# Designing a nanobody against a DUF5655 domain

How do you grip a surface made largely of β-strands, where aromatic and aliphatic side chains lie among charged ones? A binder has to cover the greasy parts without leaving polar groups buried and unpaired. That is the problem posed by this DUF5655 domain-containing protein from Micrococcales. All structures and binding effects here are model predictions, so experiments might disagree.

Target: MSDDVEPWTVERHLAAASAPSAALYERLDAVLRSFGPVRVSVSKTAVTFKGTRRGFAGARPKGDGLVGYLDLMRRLPEDPRIRSAVPYQRNLVVHQFRLLEDADLDDQFVAWLREGYDVGCGAHLQA

Starting nanobody: EVQLVESGGGLVQAGGSLRLSCVASGITLSDFNYAWYRQPPGNERDWVATIEDGKLSYADSVKGRFTVSRDNAKNTLYLQMNSLEPEDTATYYCWDAAGEIWGQGTLVTVSS

Co-folded model of the target and the binder:
Amino acid sequence: MSDDVEPWTVERHLAAASAPSAALYERLDAVLRSFGPVRVSVSKTAVTFKGTRRGFAGARPKGDGLVGYLDLMRRLPEDPRIRSAVPYQRNLVVHQFRLLEDADLDDQFVAWLREGYDVGCGAHLQA
Amino acid sequence: EVQLVESGGGLVQAGGSLRLSCVASGITLSDFNYAWYRQPPGNERDWVATIEDGKLSYADSVKGRFTVSRDNAKNTLYLQMNSLEPEDTATYYCWDAAGEIWGQGTLVTVSS
Repeated sequence: MSDDVEPWTVERHLAAASAPSAALYERLDAVLRSFGPVRVSVSKTAVTFKGTRRGFAGARPKGDGLVGYLDLMRRLPEDPRIRSAVPYQRNLVVHQFRLLEDADLDDQFVAWLREGYDVGCGAHLQA
Repeated sequence: EVQLVESGGGLVQAGGSLRLSCVASGITLSDFNYAWYRQPPGNERDWVATIEDGKLSYADSVKGRFTVSRDNAKNTLYLQMNSLEPEDTATYYCWDAAGEIWGQGTLVTVSS
């Protein structure tokens, strides 16, 4: 029997995750939800976080940390947590990130997540 | 294991058309974010088009000439490229931003 017919869920991703990675995911999720309404769509490759108008970020457990992406209206300065940044859509840059430990989700990263949430609510369309 | 495999590239004369395919395996294509990128010789990778939650968007340089579509039954993403110009010469990649997955690329050469 193929597992491809069963839906992917946040719980399924976390069941395979280490305890530190699962805790970091829950922390990121809580931060995002503190900004306002958030919906998720889940696939084998990621949990995608959506604001009121569109998706703006995704994440999944990897090792003891997280990997994911973040849509912003600018390219971030160089930072070891940001593995790449490419133009993505009109006026957006998608950043691939990796958080290796709890301390990587600091006030600066939270500020970047807030910028992404604003994109998720359509800020890039209002500029 | 998730893989994306591009095909359909080749040599075409200016004004011509090509359709690129990106076959996904290990995942079922859905309304999640997928994109086409291209890398001209000696240059950085440029964004071409995105499907996001079923919505399509295009770079200004290709708008009106390129069309993205998806065939879920074949688990395949397409890029229809019309009215090709020599500036469209590049290796074209499909990409799953959610999983950070790139295909191997397919070369398109547009001759004048």

Numbering runs sequentially along each chain, without an antibody scheme. Mutations are always in the nanobody, and each design is made from and compared with the current lead, initially the starting sequence.

## 1. Ser57→Ala and Gly99→Ala

Ser57 in CDR2 grazes target Gln89, and Gly99 in CDR3 grazes target Thr45. As a result of these mutations, predicted affinity is essentially neither gained nor lost. Ala57 has no lasting contact, while Ala99 rests against target Thr45. Both small changes seem tolerated, but neither is kept.

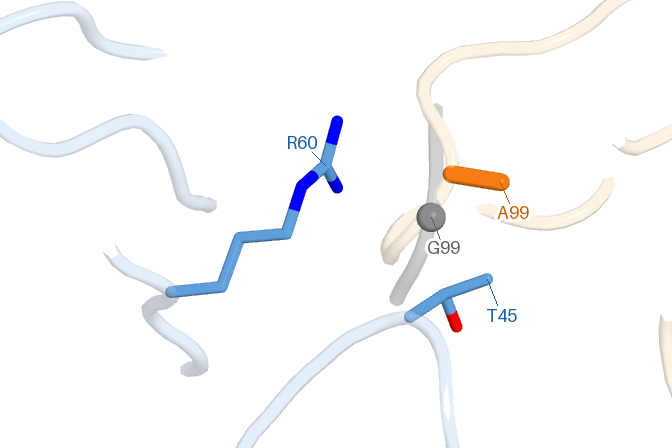
Gly99→Ala with target Thr45 and Arg60; close-ups show the old side chain in gray, the new in orange and target residues in blue. Each close-up shows one of several predicted models, with close polar atoms joined by dashes; the discussion ignores those that don't recur across predictions.

## 2. Ser57→Arg

Here the serine that brushes target Gln89 becomes long and cationic. What this does to modelled binding is leave it about as is. Arg57 lies against that glutamine without forming a salt bridge, suggesting a peripheral position with room to spare.

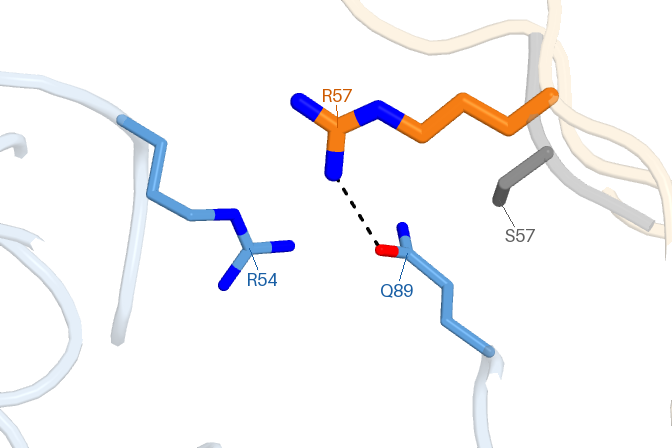
Ser57→Arg with target Arg54 and Gln89.

## 3. Gly99→Trp

Gly99, in light contact with target Thr45, receives the largest side chain. One would expect this variant to bind more weakly than the current lead. It yields no reliable binding arrangement, so any reason is a guess: a spot that accepts a methyl may not accommodate an indole.

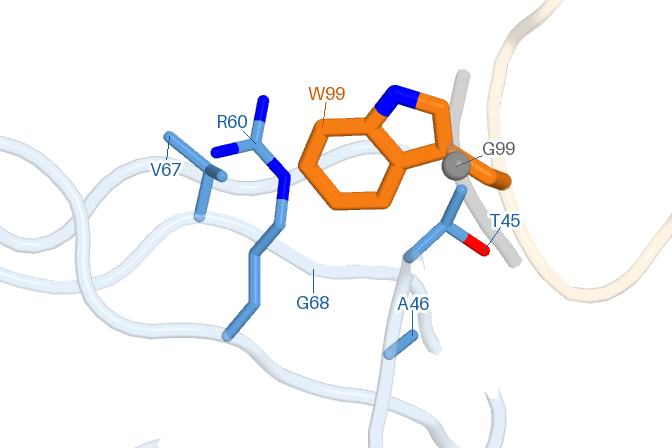
Gly99→Trp with target Thr45, Ala46 and Arg60.

## 4. Glu100→Asp

Glu100 in CDR3 forms a salt bridge with target Arg83 and leans on target Gln96. As a result of shortening it, predicted affinity is gained, and this becomes the current lead. Asp100 keeps the glutamine contact but shows no salt bridge, while nanobody Val2 now meets target Lys44. The contacts don't really explain the gain.

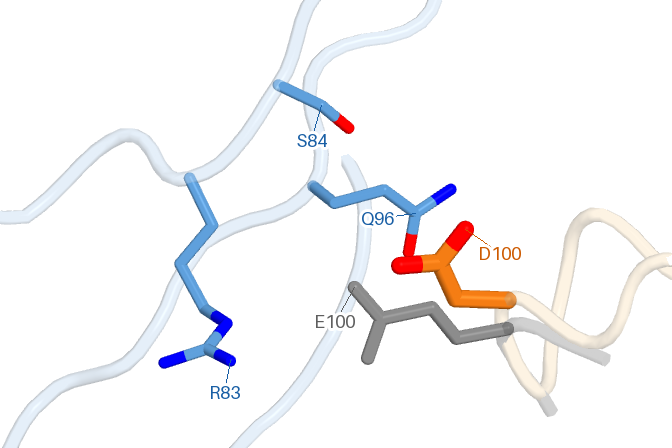
Glu100→Asp with target Arg83, Ser84 and Gln96.

## 5. Asp100→His

Asp100, sitting against target Gln96, is exchanged for an imidazole. What this does to predicted binding is weaken it sharply. The complex can no longer be modelled with confidence. Lost negative charge near target Arg83, added bulk, or both could be responsible.

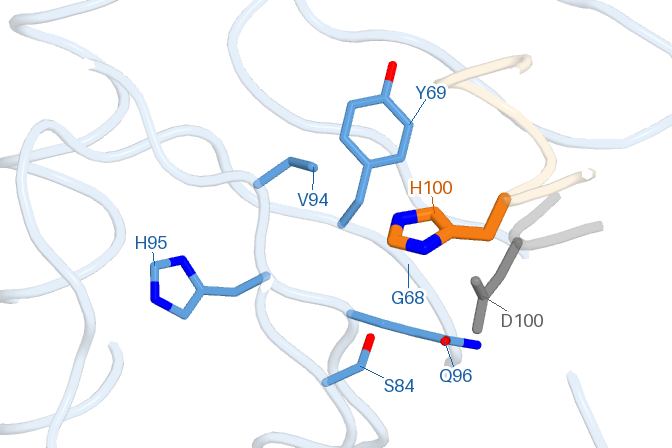
Asp100→His with target Tyr69, Val94 and Gln96.

## 6. Ala98→Thr

Ala98 in CDR3 rests against target Tyr69. The threonine variant would be expected to bind more weakly than the current lead. Thr98 keeps that contact, but nanobody Asp96 loses its hydrogen bond to target Thr45. A β-branched side chain may disturb how the loop sits.

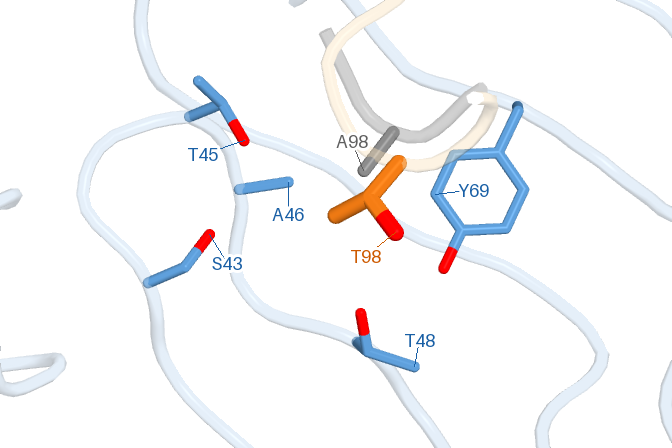
Ala98→Thr with target Thr45, Ala46 and Tyr69.

## 7. Ile27→Leu

Ile27 in CDR1 lies against target Thr45. With its isomer in place, predicted affinity stays about level. Leu27 only skims the threonine, so close packing here probably contributes little.

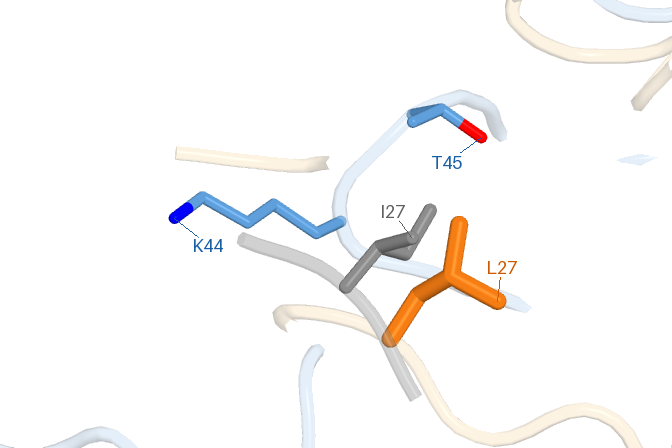
Ile27→Leu with target Lys44 and Thr45.

## 8. Asn33→Arg

Asn33 in CDR1 has no persistent contact with the target. What arginine does to modelled binding is strengthen it greatly, making this the current lead. Arg33 lies against target Tyr69 and Tyr88 and forms a salt bridge with target Asp71. The chemistry seems well matched: methylenes and a flat guanidinium suit aromatic rings, and the positive tip pairs with the carboxylate.

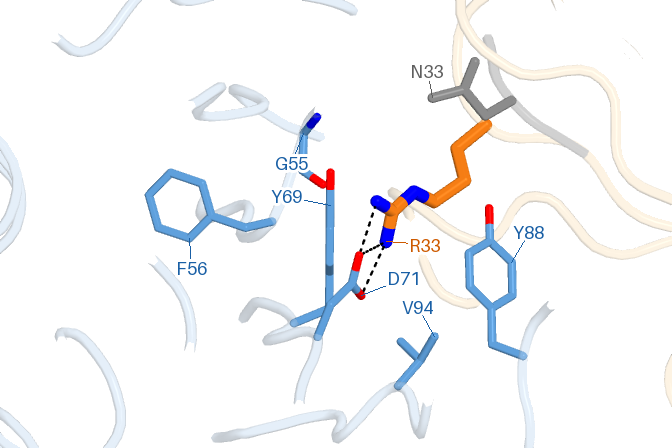
Asn33→Arg with target Tyr69, Asp71 and Tyr88.

## 9. Arg33→Ser

Arg33, which engages target Tyr69, Tyr88 and Asp71, is cut back to a small polar residue. One would expect this variant to bind far more weakly. Ser33 hydrogen-bonds to target Tyr88, and nanobody Trp47 and Thr50 bond to that tyrosine's backbone. These apparently cannot replace the salt bridge and aromatic packing.

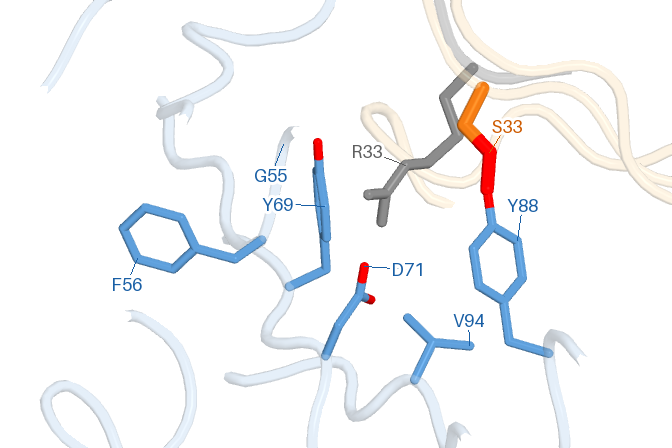
Arg33→Ser with target Tyr69, Asp71 and Tyr88.

## 10. Phe32→Leu

Phe32 in CDR1 covers target Ser41, Val42 and Ser43. As a result of this mutation, computed affinity is neither appreciably gained nor lost. Leu32 reaches only the last of those residues, which suggests the ring is dispensable on this fairly polar patch.

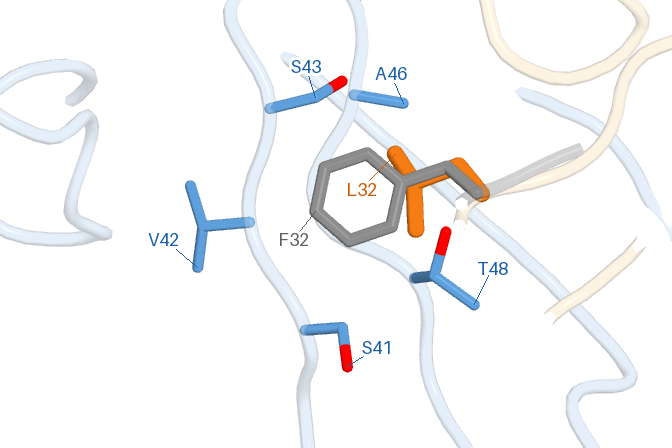
Phe32→Leu with target Ser41, Val42 and Ser43.

## 11. Thr50→Phe and Ala98→Trp

Thr50 in CDR2 contacts target Tyr88, and Ala98 contacts target Tyr69. What this pair does to predicted binding is weaken it severely. Phe50 meets target Gln89 instead, and Trp98 spreads across target Thr45, Ala46, Gly58, Ala59 and Tyr69. The nanobody shifts and loses its contacts with target Lys44. Crowding is plausible, though neither mutation can be blamed individually.

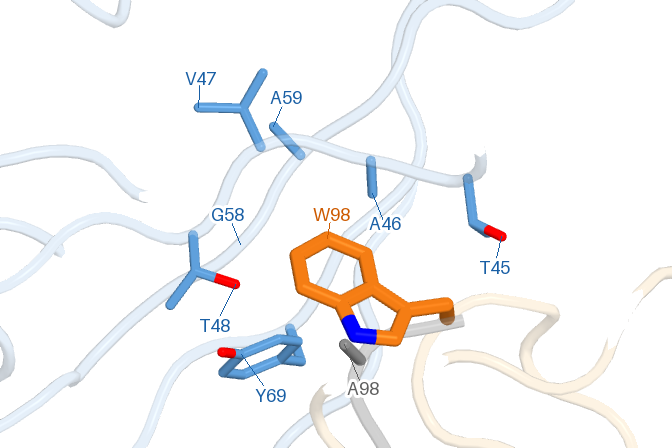
Ala98→Trp with target Thr45, Ala46, Gly58 and Tyr69.

## 12. Gly54→Asp and Ser57→Asp

Neither CDR2 residue contacts the target consistently in the current lead. One would expect the doubly acidic variant to bind about as tightly. Asp54 stays unengaged, while Asp57 forms a salt bridge with target Arg90 and hydrogen-bonds to its backbone. If that pair is exposed, it may merely repay the cost of displacing water.

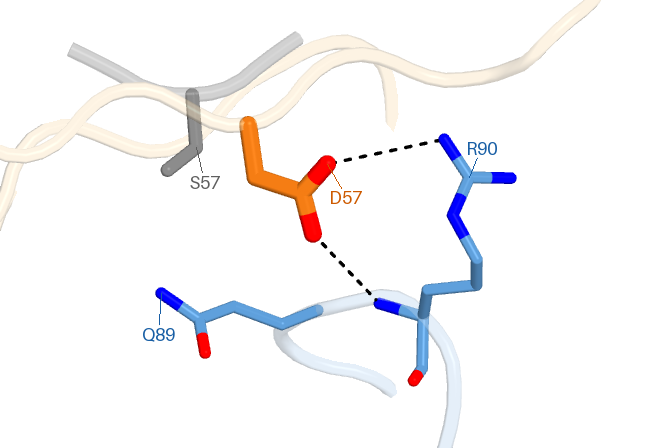
Ser57→Asp with target Gln89 and Arg90.

## 13. Ala97→Met and Asp100→Leu

Ala97 in CDR3 lightly brushes target Tyr69, Tyr88 and Gln96, and Asp100 leans on the same glutamine. As a result of these mutations, predicted affinity is lost. Met97 meets target Tyr88 and Leu100 meets target Gly68, Tyr69 and Gln96, but nanobody Ala98 loses its tyrosine contact. Removing the carboxylate may outweigh the added packing, although the effects aren't separated.

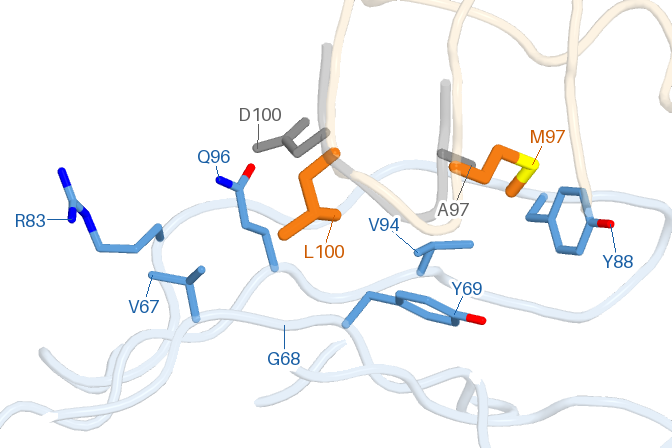
Asp100→Leu and Ala97→Met with target Tyr69, Arg83, Tyr88 and Gln96.

## 14. Gly99→Gln

Gly99 only just reaches target Thr45 and Arg60. What glutamine does to modelled binding is weaken it. Gln99 hydrogen-bonds to the threonine's side chain and backbone, but nanobody Val2, Gly26 and Ile27 all let go of target Lys44. Taken with the alanine and tryptophan results, this suggests room for only a small residue.

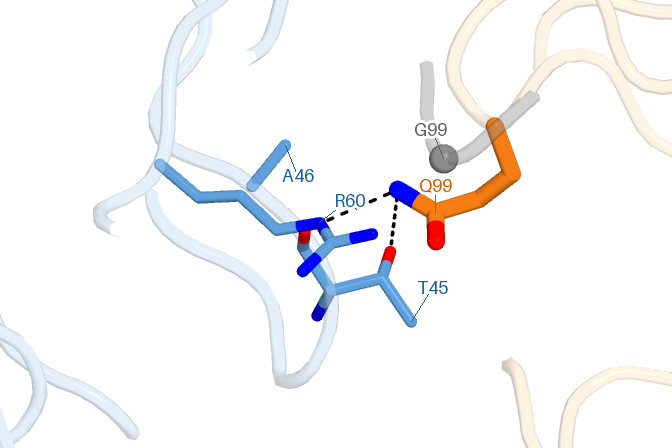
Gly99→Gln with target Thr45, Ala46 and Arg60.

## 15. Arg33→Val

Arg33, spanning target Tyr69, Tyr88 and Asp71, becomes short and hydrophobic. This variant would be expected to bind much more weakly than the current lead. Of those partners, Val33 retains only target Tyr88. Hydrophobicity alone seems a poor substitute for reach and positive charge.

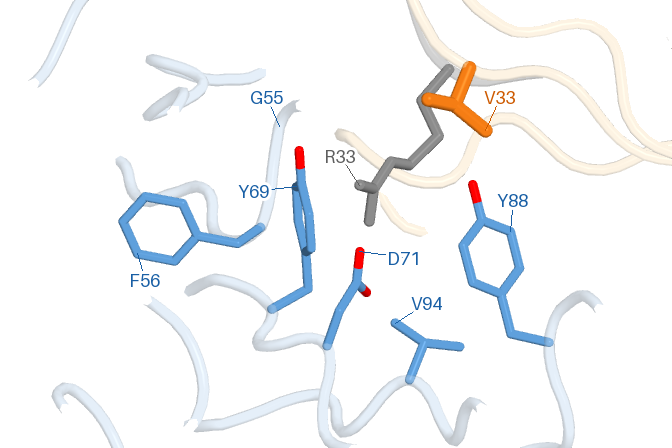
Arg33→Val with target Tyr69, Asp71 and Tyr88.

## 16. Arg33→Lys and Ala97→Ile

Arg33 pairs with target Asp71 beside target Tyr69 and Tyr88, while Ala97 grazes those tyrosines and target Gln96. As a result of both mutations, predicted affinity is gained, and both enter the current lead. Lys33 preserves the arginine's contacts despite sitting near the like charge of target Arg54. Ile97 nestles against target Tyr69, Tyr88 and Val94, and its backbone hydrogen-bonds to target Gln96. Filling that hydrophobic space is a plausible benefit, but isoleucine isn't tested alone.

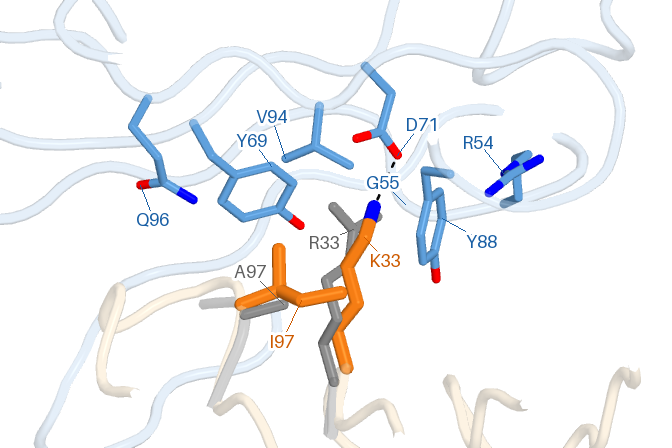
Arg33→Lys and Ala97→Ile with target Tyr69, Asp71, Tyr88 and Val94.

## 17. Thr50→Asn and Asp100→Glu

Thr50 rests on target Tyr88, and Asp100 on target Gln96. What these mutations do to computed binding is weaken it. Yet Asn50 adds hydrogen bonds to target Tyr88 and Gln89, and Glu100 forms a salt bridge with target Arg83. The contacts don't account for the loss, though it agrees with the preference for aspartate in design 4.

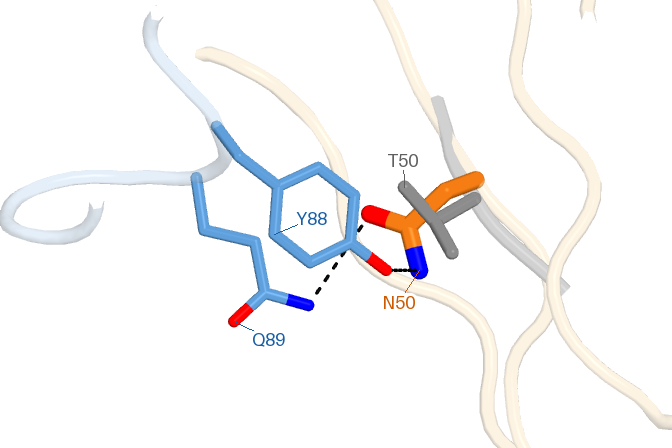
Thr50→Asn with target Tyr88 and Gln89.

## 18. Phe32→Asp and Lys33→Arg

Phe32 now just skims target Ser41, while Lys33 engages target Tyr69, Tyr88 and Asp71. One would expect this variant to bind more tightly, and it becomes the current lead. Asp32 hydrogen-bonds to target Ser43. Arg33 keeps the lysine's contacts and adds a hydrogen bond to the backbone of target Gly55. Elsewhere, nanobody Asp100 now pairs with target Arg83, while Val2 and Gly26 release target Lys44. Better polar matching may explain the gain, but the credit can't be divided.

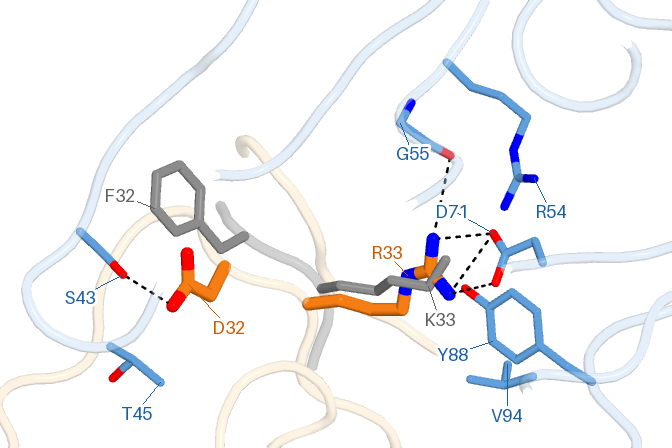
Lys33→Arg and Phe32→Asp with target Ser43, Gly55, Asp71 and Tyr88.

## 19. Asp100→Ile

Asp100 forms a salt bridge with target Arg83 and contacts target Gln96. As a result of this mutation, much predicted affinity is lost. Ile100 keeps only the glutamine contact, and the salt bridge between nanobody Asp60 and target Arg90 also disappears. Together with the other substitutions here, this points to a preference for a short acid.

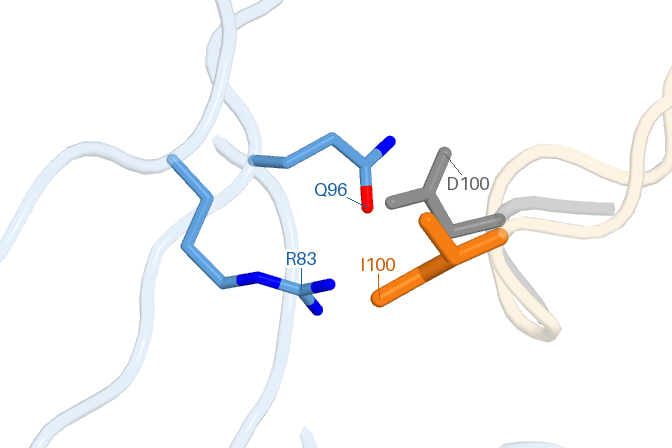
Asp100→Ile with target Arg83 and Gln96.

## What the predictions favor

The best overall is design 18, carrying Phe32→Asp, Asn33→Arg, Ala97→Ile and Glu100→Asp. It is predicted to bind far better than the starting nanobody, with a confidently modelled interface.

Final nanobody: EVQLVESGGGLVQAGGSLRLSCVASGITLSDDRYAWYRQPPGNERDWVATIEDGKLSYADSVKGRFTVSRDNAKNTLYLQMNSLEPEDTATYYCWDIAGDIWGQGTLVTVSS

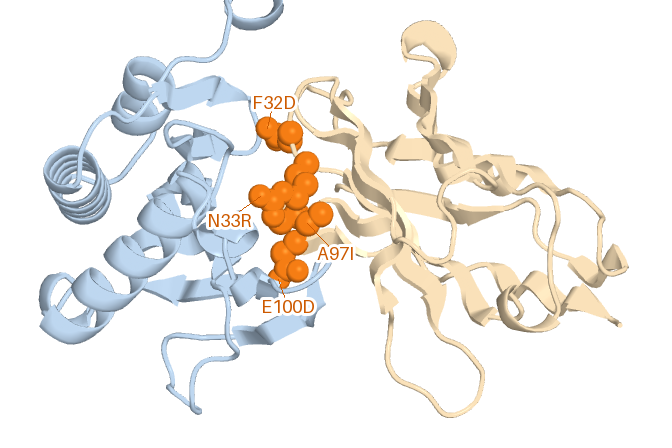
The final complex, with the target pale blue, the nanobody pale orange and side chains that differ from the start as orange spheres.

The predictions most clearly favor a long cation at nanobody position 33, lying against target Tyr69 and Tyr88 and pairing with target Asp71. They also favor aspartate at 100, near target Arg83 and Gln96. Isoleucine at 97 against target Tyr69 and aspartate at 32 beside target Ser43 look useful, though each arrives with another mutation.

Around these, nanobody Tyr37, Trp47, Thr50, Trp95 and Trp102 cover the target's Val86 to Gln89 stretch and Val94, while nanobody Asp53 and Asp60 pair with target Lys50 and Arg90. Nanobody positions 27 and 57 tolerate the substitutions tried, without predicted benefit.

The models argue against short, uncharged residues at 33, replacing the aspartate at 100, and anything larger than alanine at 98 or 99. Extra contacts alone are a poor guide, since several variants add them and are still predicted to bind more weakly.